Fitting a nanobody to enamine/imine deaminase

A protein surface that mixes charged side chains with small residues and glycine-containing loops poses an awkward chemical problem. A binder must cover nonpolar patches while replacing the hydrogen bonds to water that polar groups lose on burial. The target here was such a surface, a stretch of helices and loops on enamine/imine deaminase, and the binder was a nanobody.

Target sequence: MPTAVSTTGAPAAVGPYSQGVSTGDEPGSLIFVSGQVPLDPSTGTLVDGDVAAQAQRVLTNVGAVLEAAGLGYGDVVKTTVLLADIADFAAVNEVYARFFTGPVLPARAAFAVAALPLGARVEIEAVAQRP

Starting nanobody: DVQLQASGGGSVQAGGSLRLSCVASQNLDRFHFLGWYRQVPGSQRERVALIADDDTFYAGSVEGRFTISRDNAKNSIYLQMNNLKPEDSAVYYCRAMPNRVYWGQGTQVTVSS

Backbone model:
Amino acid sequence: MPTAVSTTGAPAAVGPYSQGVSTGDEPGSLIFVSGQVPLDPSTGTLVDGDVAAQAQRVLTNVGAVLEAAGLGYGDVVKTTVLLADIADFAAVNEVYARFFTGPVLPARAAFAVAALPLGARVEIEAVAQRP
Amino acid sequence: DVQLQASGGGSVQAGGSLRLSCVASQNLDRFHFLGWYRQVPGSQRERVALIADDDTFYAGSVEGRFTISRDNAKNSIYLQMNNLKPEDSAVYYCRAMPNRVYWGQGTQVTVSS
């Protein structure tokens, strides 16, 4: 049975979604991490700074949901990187590489969208697998 | 891979203070999540304090009394525990998440009334 993953270490869900969903507790079960925007989890507001600062915040928020499920960045098998502007890809990718280090890197899609919530410049969702 | 060595536990009367230390076997540069958990026999480990990159979080039961910190030069994480209460008695564990979760061995804290 799917169960919600919830933590105060990531921005609260402000709509009809969970911060994360776990498909089970056994090895091979998946954890779906909702797309994270660069919000401060304590205030719910967009962080100050450039797109690299936003990417850092996003990936910390992803990690908080993973941590609540007992997992780490090394358990992530898929990411989707949504950009407000494709020109930001290199800067976001530099930050991303500091969190996903291997030995097996997640499968990834990265692309620009018409707009992101709250004027965010980057949003990242992830799927992890229990070892 | 990563070894975490926790220390600093002991016995103290209610109202007292202790400082727990946890030394990692490697530098903390890529340790995004560093925390302290505690466990009483028969219960699950509960999170007491967490550093998540630039953020800190505390369990409500310890907020205002405990402070987590890190010293990257010493590869160390600390938990300063003030105004201790008997209900703080537990085995305390440090936990780190660079790419995977690692746990230290426990250190016993006993608070007598």

All structures and outcomes were computed, and none was confirmed by experiment. Numbering runs sequentially along each chain, not by an antibody scheme. Mutations were always in the binder, and each round was built on and compared with the best design so far, called the template.

Round 1 combined M97S/N99R/R100N in CDR3. M97 had packed on target G72 and Y73, N99 had made a backbone hydrogen bond with target G74, and R100 had no steady partner. Predicted binding fell sharply. No reliable pose emerged, perhaps because serine removed packing or arginine fitted poorly.

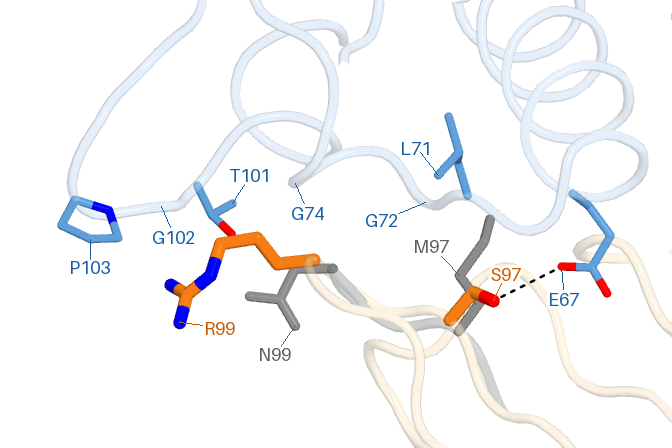
N99R and M97S near target L71, G72, G74 and T101, with old side chains gray, new ones orange and target residues blue. The close-ups each come from a single predicted structure, whose polar contacts are dashed; the text goes by what most predictions agree on, which may be fewer bonds.

Round 2 tried L50N/D55W/F57H in CDR2. L50 had grazed target E67, D55 had formed a salt bridge with target R57, and F57 had rested on target G9. With these mutations, the binder was expected to bind far less avidly. It could not be placed with confidence. Trading a charge pair for a bulky indole was one possible cause.

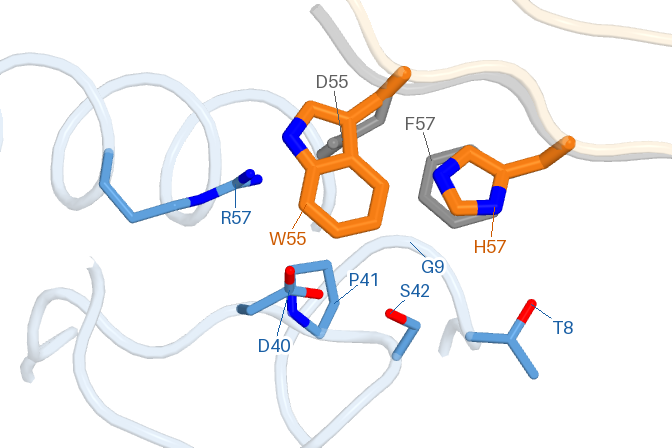
D55W and F57H, laid onto the earlier design's pose, near target G9, D40, P41 and R57.

Round 3 made N99H alone, at the residue whose backbone bonded to target G74. The computed verdict was detrimental. H99 kept that bond and added a backbone bond with target Y73, while binder F33 gained packing on target T60, so the contacts did not explain the loss.

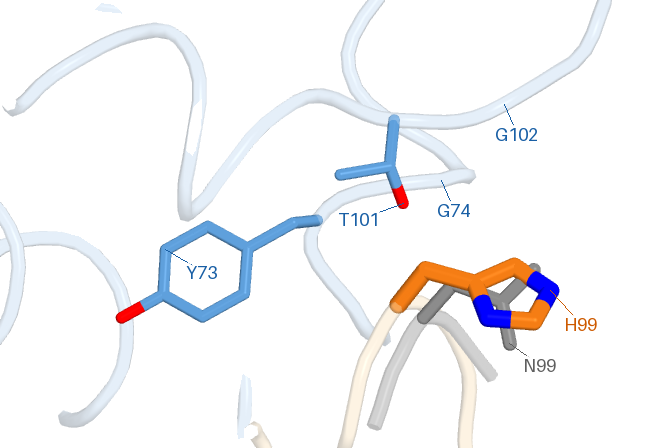
N99H beside target Y73, G74 and T101.

Round 4 introduced M97H where methionine lay against target G72 and Y73. Modelled binding dropped steeply. No convincing complex formed, suggesting that a rigid, polar ring could not replace a flexible, nonpolar chain here.

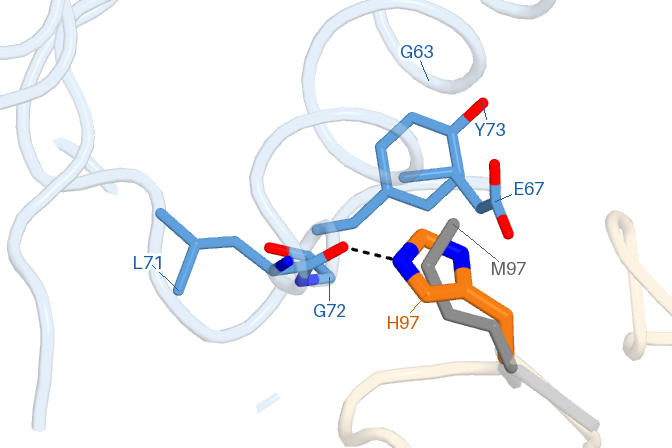
M97H among target E67, L71, G72 and Y73.

Round 5 returned to the backbone partner of target G74 with N99K. This binder was predicted to hold the target much more weakly. Its pose was uncertain, as with arginine in round 1, hinting that a long, positive side chain suited this loop poorly.

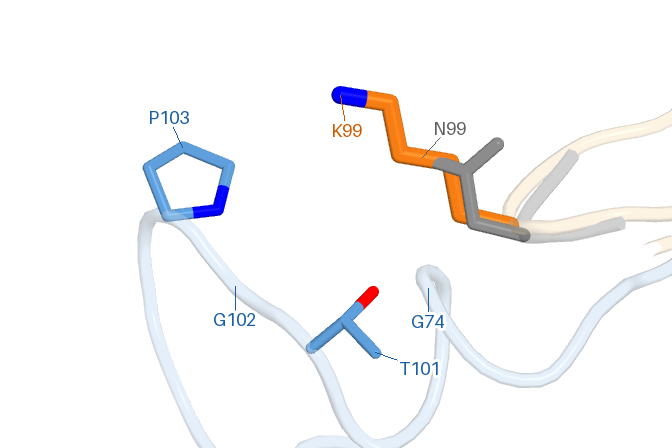
N99K near target G74, T101 and G102.

Round 6 tested R95S in CDR3, where arginine had packed on target E67 and formed a salt bridge with it. The modelled effect was unfavorable. Although binder F33 picked up target T60, S95 had no steady contact, probably being too short to reach the glutamate and lacking a charge to attract it.

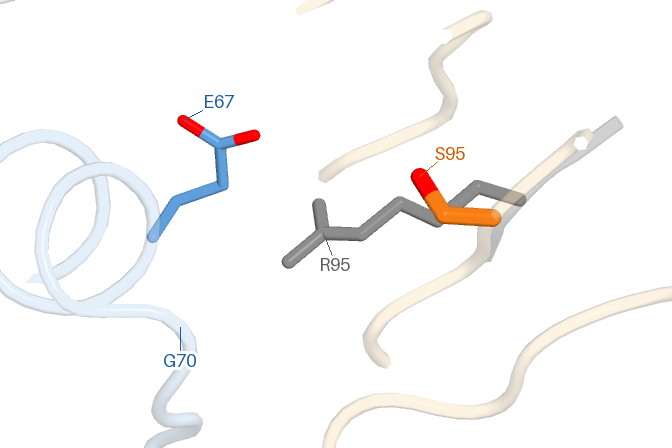
R95S near target E67 and G70.

Round 7 made N99Q, lengthening the residue bonded to target G74 by one methylene. Predicted binding rose, and this became the template. Q99 made backbone bonds with target Y73 and G74 and also hydrogen-bonded to the backbone of target F99 and T101. Binder F33, R95 and M97 gained contacts along the target helix. The longer neutral amide apparently reached backbone groups that asparagine could not.

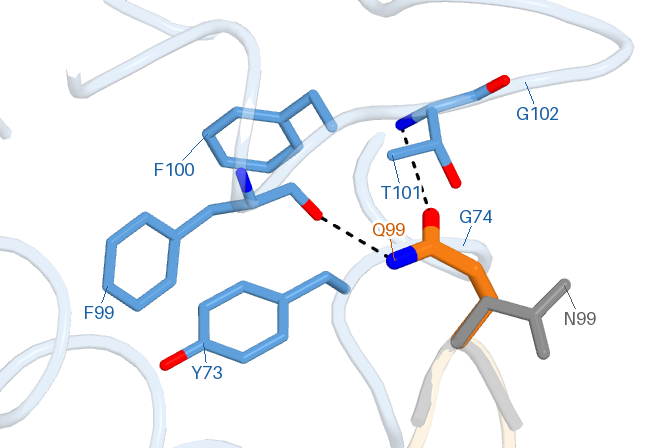
N99Q beside target Y73, G74, F99 and T101.

Round 8 combined L50P/D55Y/R100T. In the new template, L50 brushed target E67, while D55 and R100 formed salt bridges with target R57 and D75, respectively. The variant was expected to bind far less tightly. No dependable pose was found. Either the lost charge pairs or a proline distorting its strand could have been responsible.

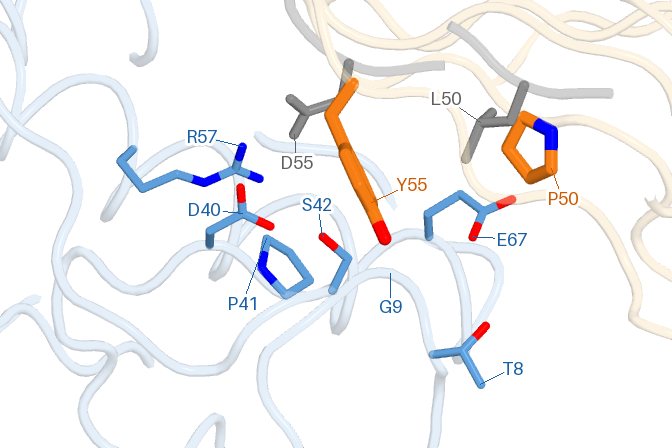
D55Y and L50P near target D40, R57 and E67.

Round 9 tried F33E/L50F/R95S. F33, in CDR1, had covered target T60, G63, A64, E67 and Y73, L50 had skimmed target E67, and R95 had held that glutamate by both side chain and backbone. The computed verdict was strongly detrimental. The pose became unreliable, plausibly because an acid was placed beside the glutamate just as a positive partner was removed.

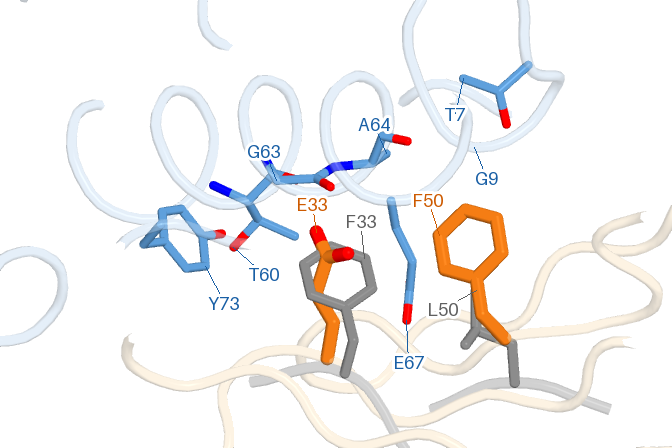
F33E and L50F near target T60, A64, E67 and Y73.

Round 10 made H32F in CDR1. Histidine had packed on target Y73 and F99 and hydrogen-bonded to the backbone of target R98. Modelled binding declined. F32 kept only the packing on target F99, and binder D53 lost its bond to target T60. In this setting, the nonpolar ring apparently did not repay the lost hydrogen bonds.

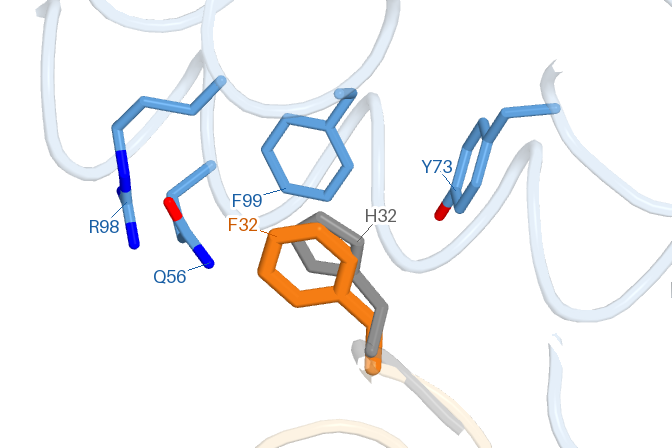
H32F near target Y73, R98 and F99.

Round 11 brought F33I/D53N/R95K. F33 had spanned the target helix and Y73, D53 in CDR2 had bonded to target Q56 and T60, and R95 had gripped target E67. The binder was predicted to bind much less avidly. K95 preserved arginine's contacts, but I33 lost target T60 and Y73, and N53 lost the hydrogen bond to target T60. Binder D55 also sat near the like-charged target D40. Reduced helix coverage was a plausible cause, though no mutation was isolated.

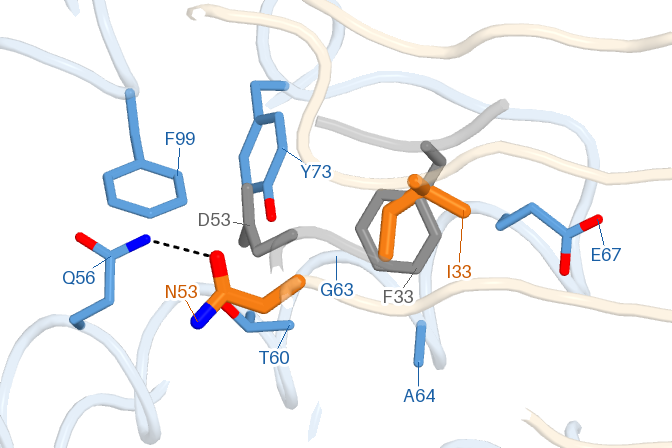
F33I and D53N near target Q56, T60, E67 and Y73.

Round 12 paired H32F/D55Q, altering the histidine against target Y73, R98 and F99 and the aspartate bridged to target R57. The pair was computed to be harmful. F32 packed on all three of its neighbors without histidine's hydrogen bond, and Q55 bonded to target D40 and R57. Binder D53 let go of target T60, and binder Q99 lost its bond to target T101, so the polar losses may have outweighed the gains.

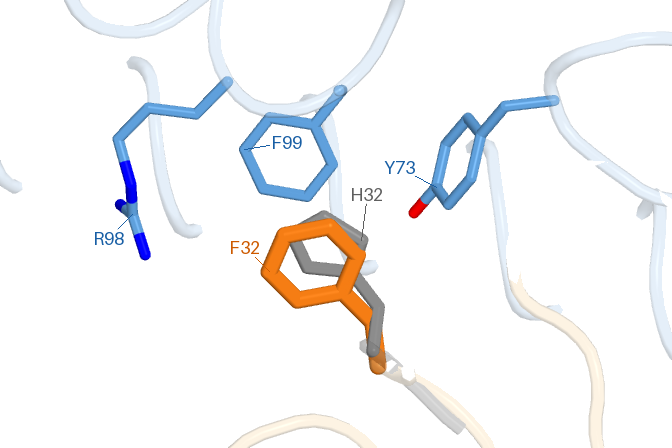
H32F against target Y73, R98 and F99.

Round 13 tested D55Q alone, again at the salt bridge with target R57. Predicted binding went down. Q55 hydrogen-bonded to target D40 and R57 and packed on target P41, but these neutral contacts seemingly did not make up for the charge pair.

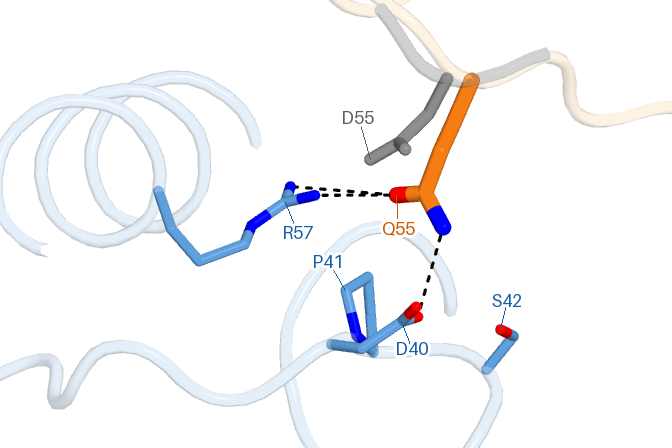
D55Q among target D40, P41, S42 and R57.

Round 14 combined D55Q/P98G, replacing the partner of target R57 and a CDR3 proline that only grazed target Y73. This binder was expected to bind more avidly, and it became the template with both mutations. Q55 again bonded to target D40 and R57, while G98 took over the backbone bond with target Y73 from binder Q99. Since D55Q alone had hurt, the gain pointed to P98G, at least in this pairing. Glycine offers flexibility and a backbone NH that proline lacks.

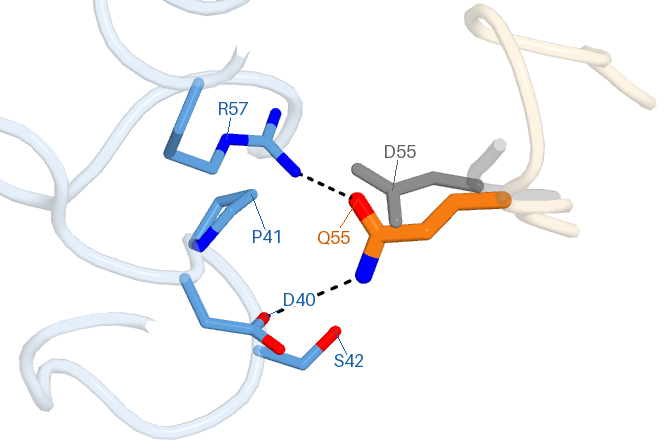
D55Q beside target D40, P41, S42 and R57.

Round 15 tried H32D/F57I/V101A. H32 had contacted target Y73, R98 and F99, F57 now lay on target P41, and V101 in CDR3 lay on target L71. The modelled verdict was severely detrimental. D32 kept only target Y73, while I57 and A101 scarcely reached the target. Binder F33 and D53 lost contacts too. Shrinking three side chains probably loosened the whole fit.

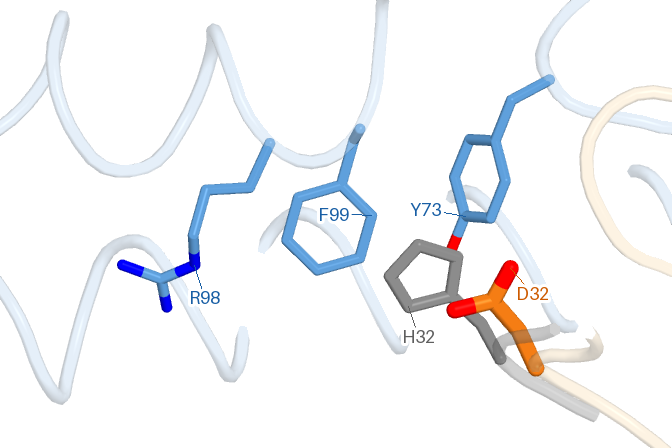
H32D near target Y73, R98 and F99.

Round 16 made F33H/F57Y/M97I. F33 had covered the helix around target A64, F57 had touched target P41, and M97 had stretched across target G63, L66, E67 and L71 through Y73. Computed binding decreased. H33 gained hydrogen bonds to target T60 and Y73, and Y57 to target R57, but I97 packed only on target E67 and Y73. Binder R47 lost its salt bridge and D53 its hydrogen bonds. The new bonds presumably could not offset these losses.

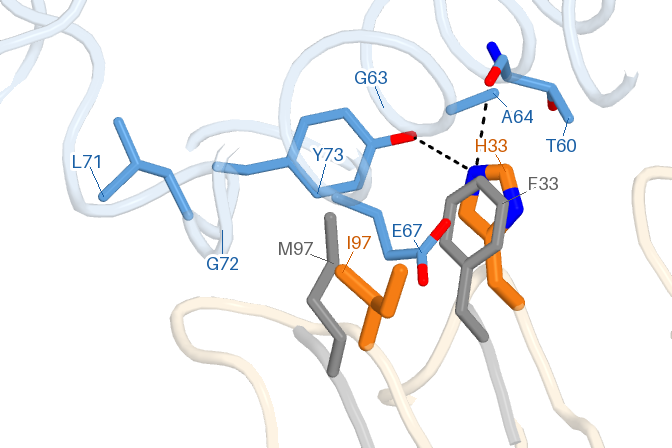
F33H and M97I near target T60, E67, L71 and Y73.

Round 17 paired F33V/Q99H, changing the ring on the target helix and the glutamine bonded to target G74, F99 and T101. The variant was predicted to bind far more weakly. V33 reached only target E67, H99 kept only target G74, and binder H32 and D53 lost hydrogen bonds. Two anchors were probably weakened at once.

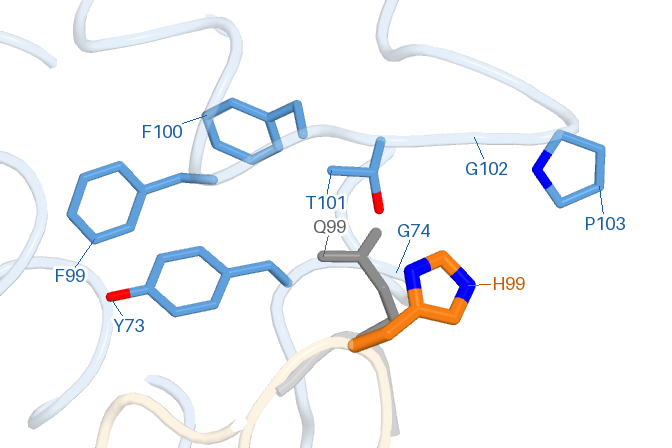
Q99H beside target G74, F99 and T101.

Round 18 combined H32F/R95K/R100N. H32 had packed on target Y73 and F99 and bonded to target R98, R95 had held target E67, and R100 had barely reached target G72. The computed verdict was beneficial, and all three were kept. F32 retained the aromatic packing, K95 kept the salt bridge and backbone bond, and N100 had no steady contact. Binder R47, L50 and Q55 gained contacts, while D53 and Q99 lost some. No single mutation could be credited, and the contacts did not clearly explain why H32F, unfavorable earlier, was accommodated here.

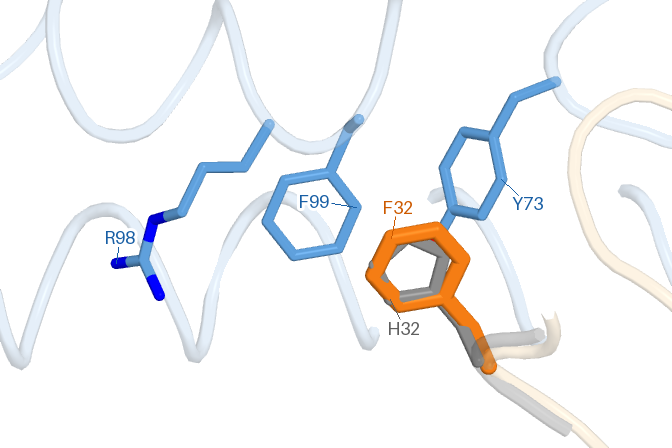
H32F beside target Y73, R98 and F99.

That design, carrying H32F/D55Q/R95K/P98G/N99Q/R100N, was the best overall, with a confidently modelled interface and predicted binding far better than at the start.

Final nanobody: DVQLQASGGGSVQAGGSLRLSCVASQNLDRFFFLGWYRQVPGSQRERVALIADDQTFYAGSVEGRFTISRDNAKNSIYLQMNNLKPEDSAVYYCKAMGQNVYWGQGTQVTVSS

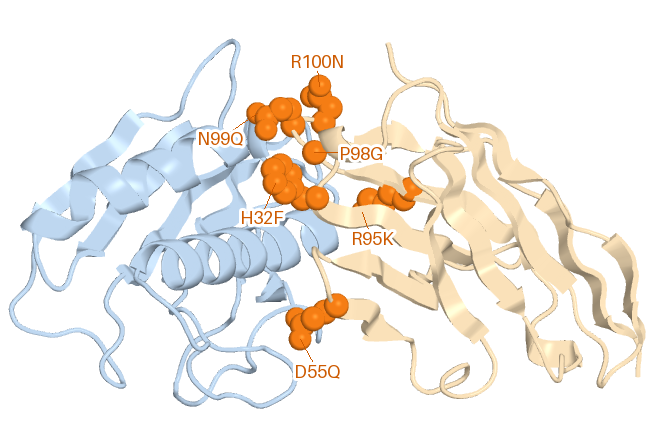
The final complex, with the target pale blue, the binder pale orange and the side chains that differ from the start as orange spheres.

The predictions favored a binder that surrounded target E67, with a long, positive side chain at 95 supported by framework R47 and Y37. They favored broad nonpolar coverage around target G63, L71 and Y73 from binder F33 and M97, with V101 alongside and an aromatic ring at 32. Exposed target backbone was best met by glycine at binder position 98 and glutamine at 99. Near target D40, P41 and R57, the preferred design used F57 for packing and Q55 for hydrogen bonding, although Q55 and F32 each appeared in improved designs only with other mutations. The changes to avoid were serine at 95, histidine at 97, and histidine or lysine at 99. Smaller or polar residues at 33, bulky rings at 55 and arginine at 99 also fared poorly, but were tested only in combinations.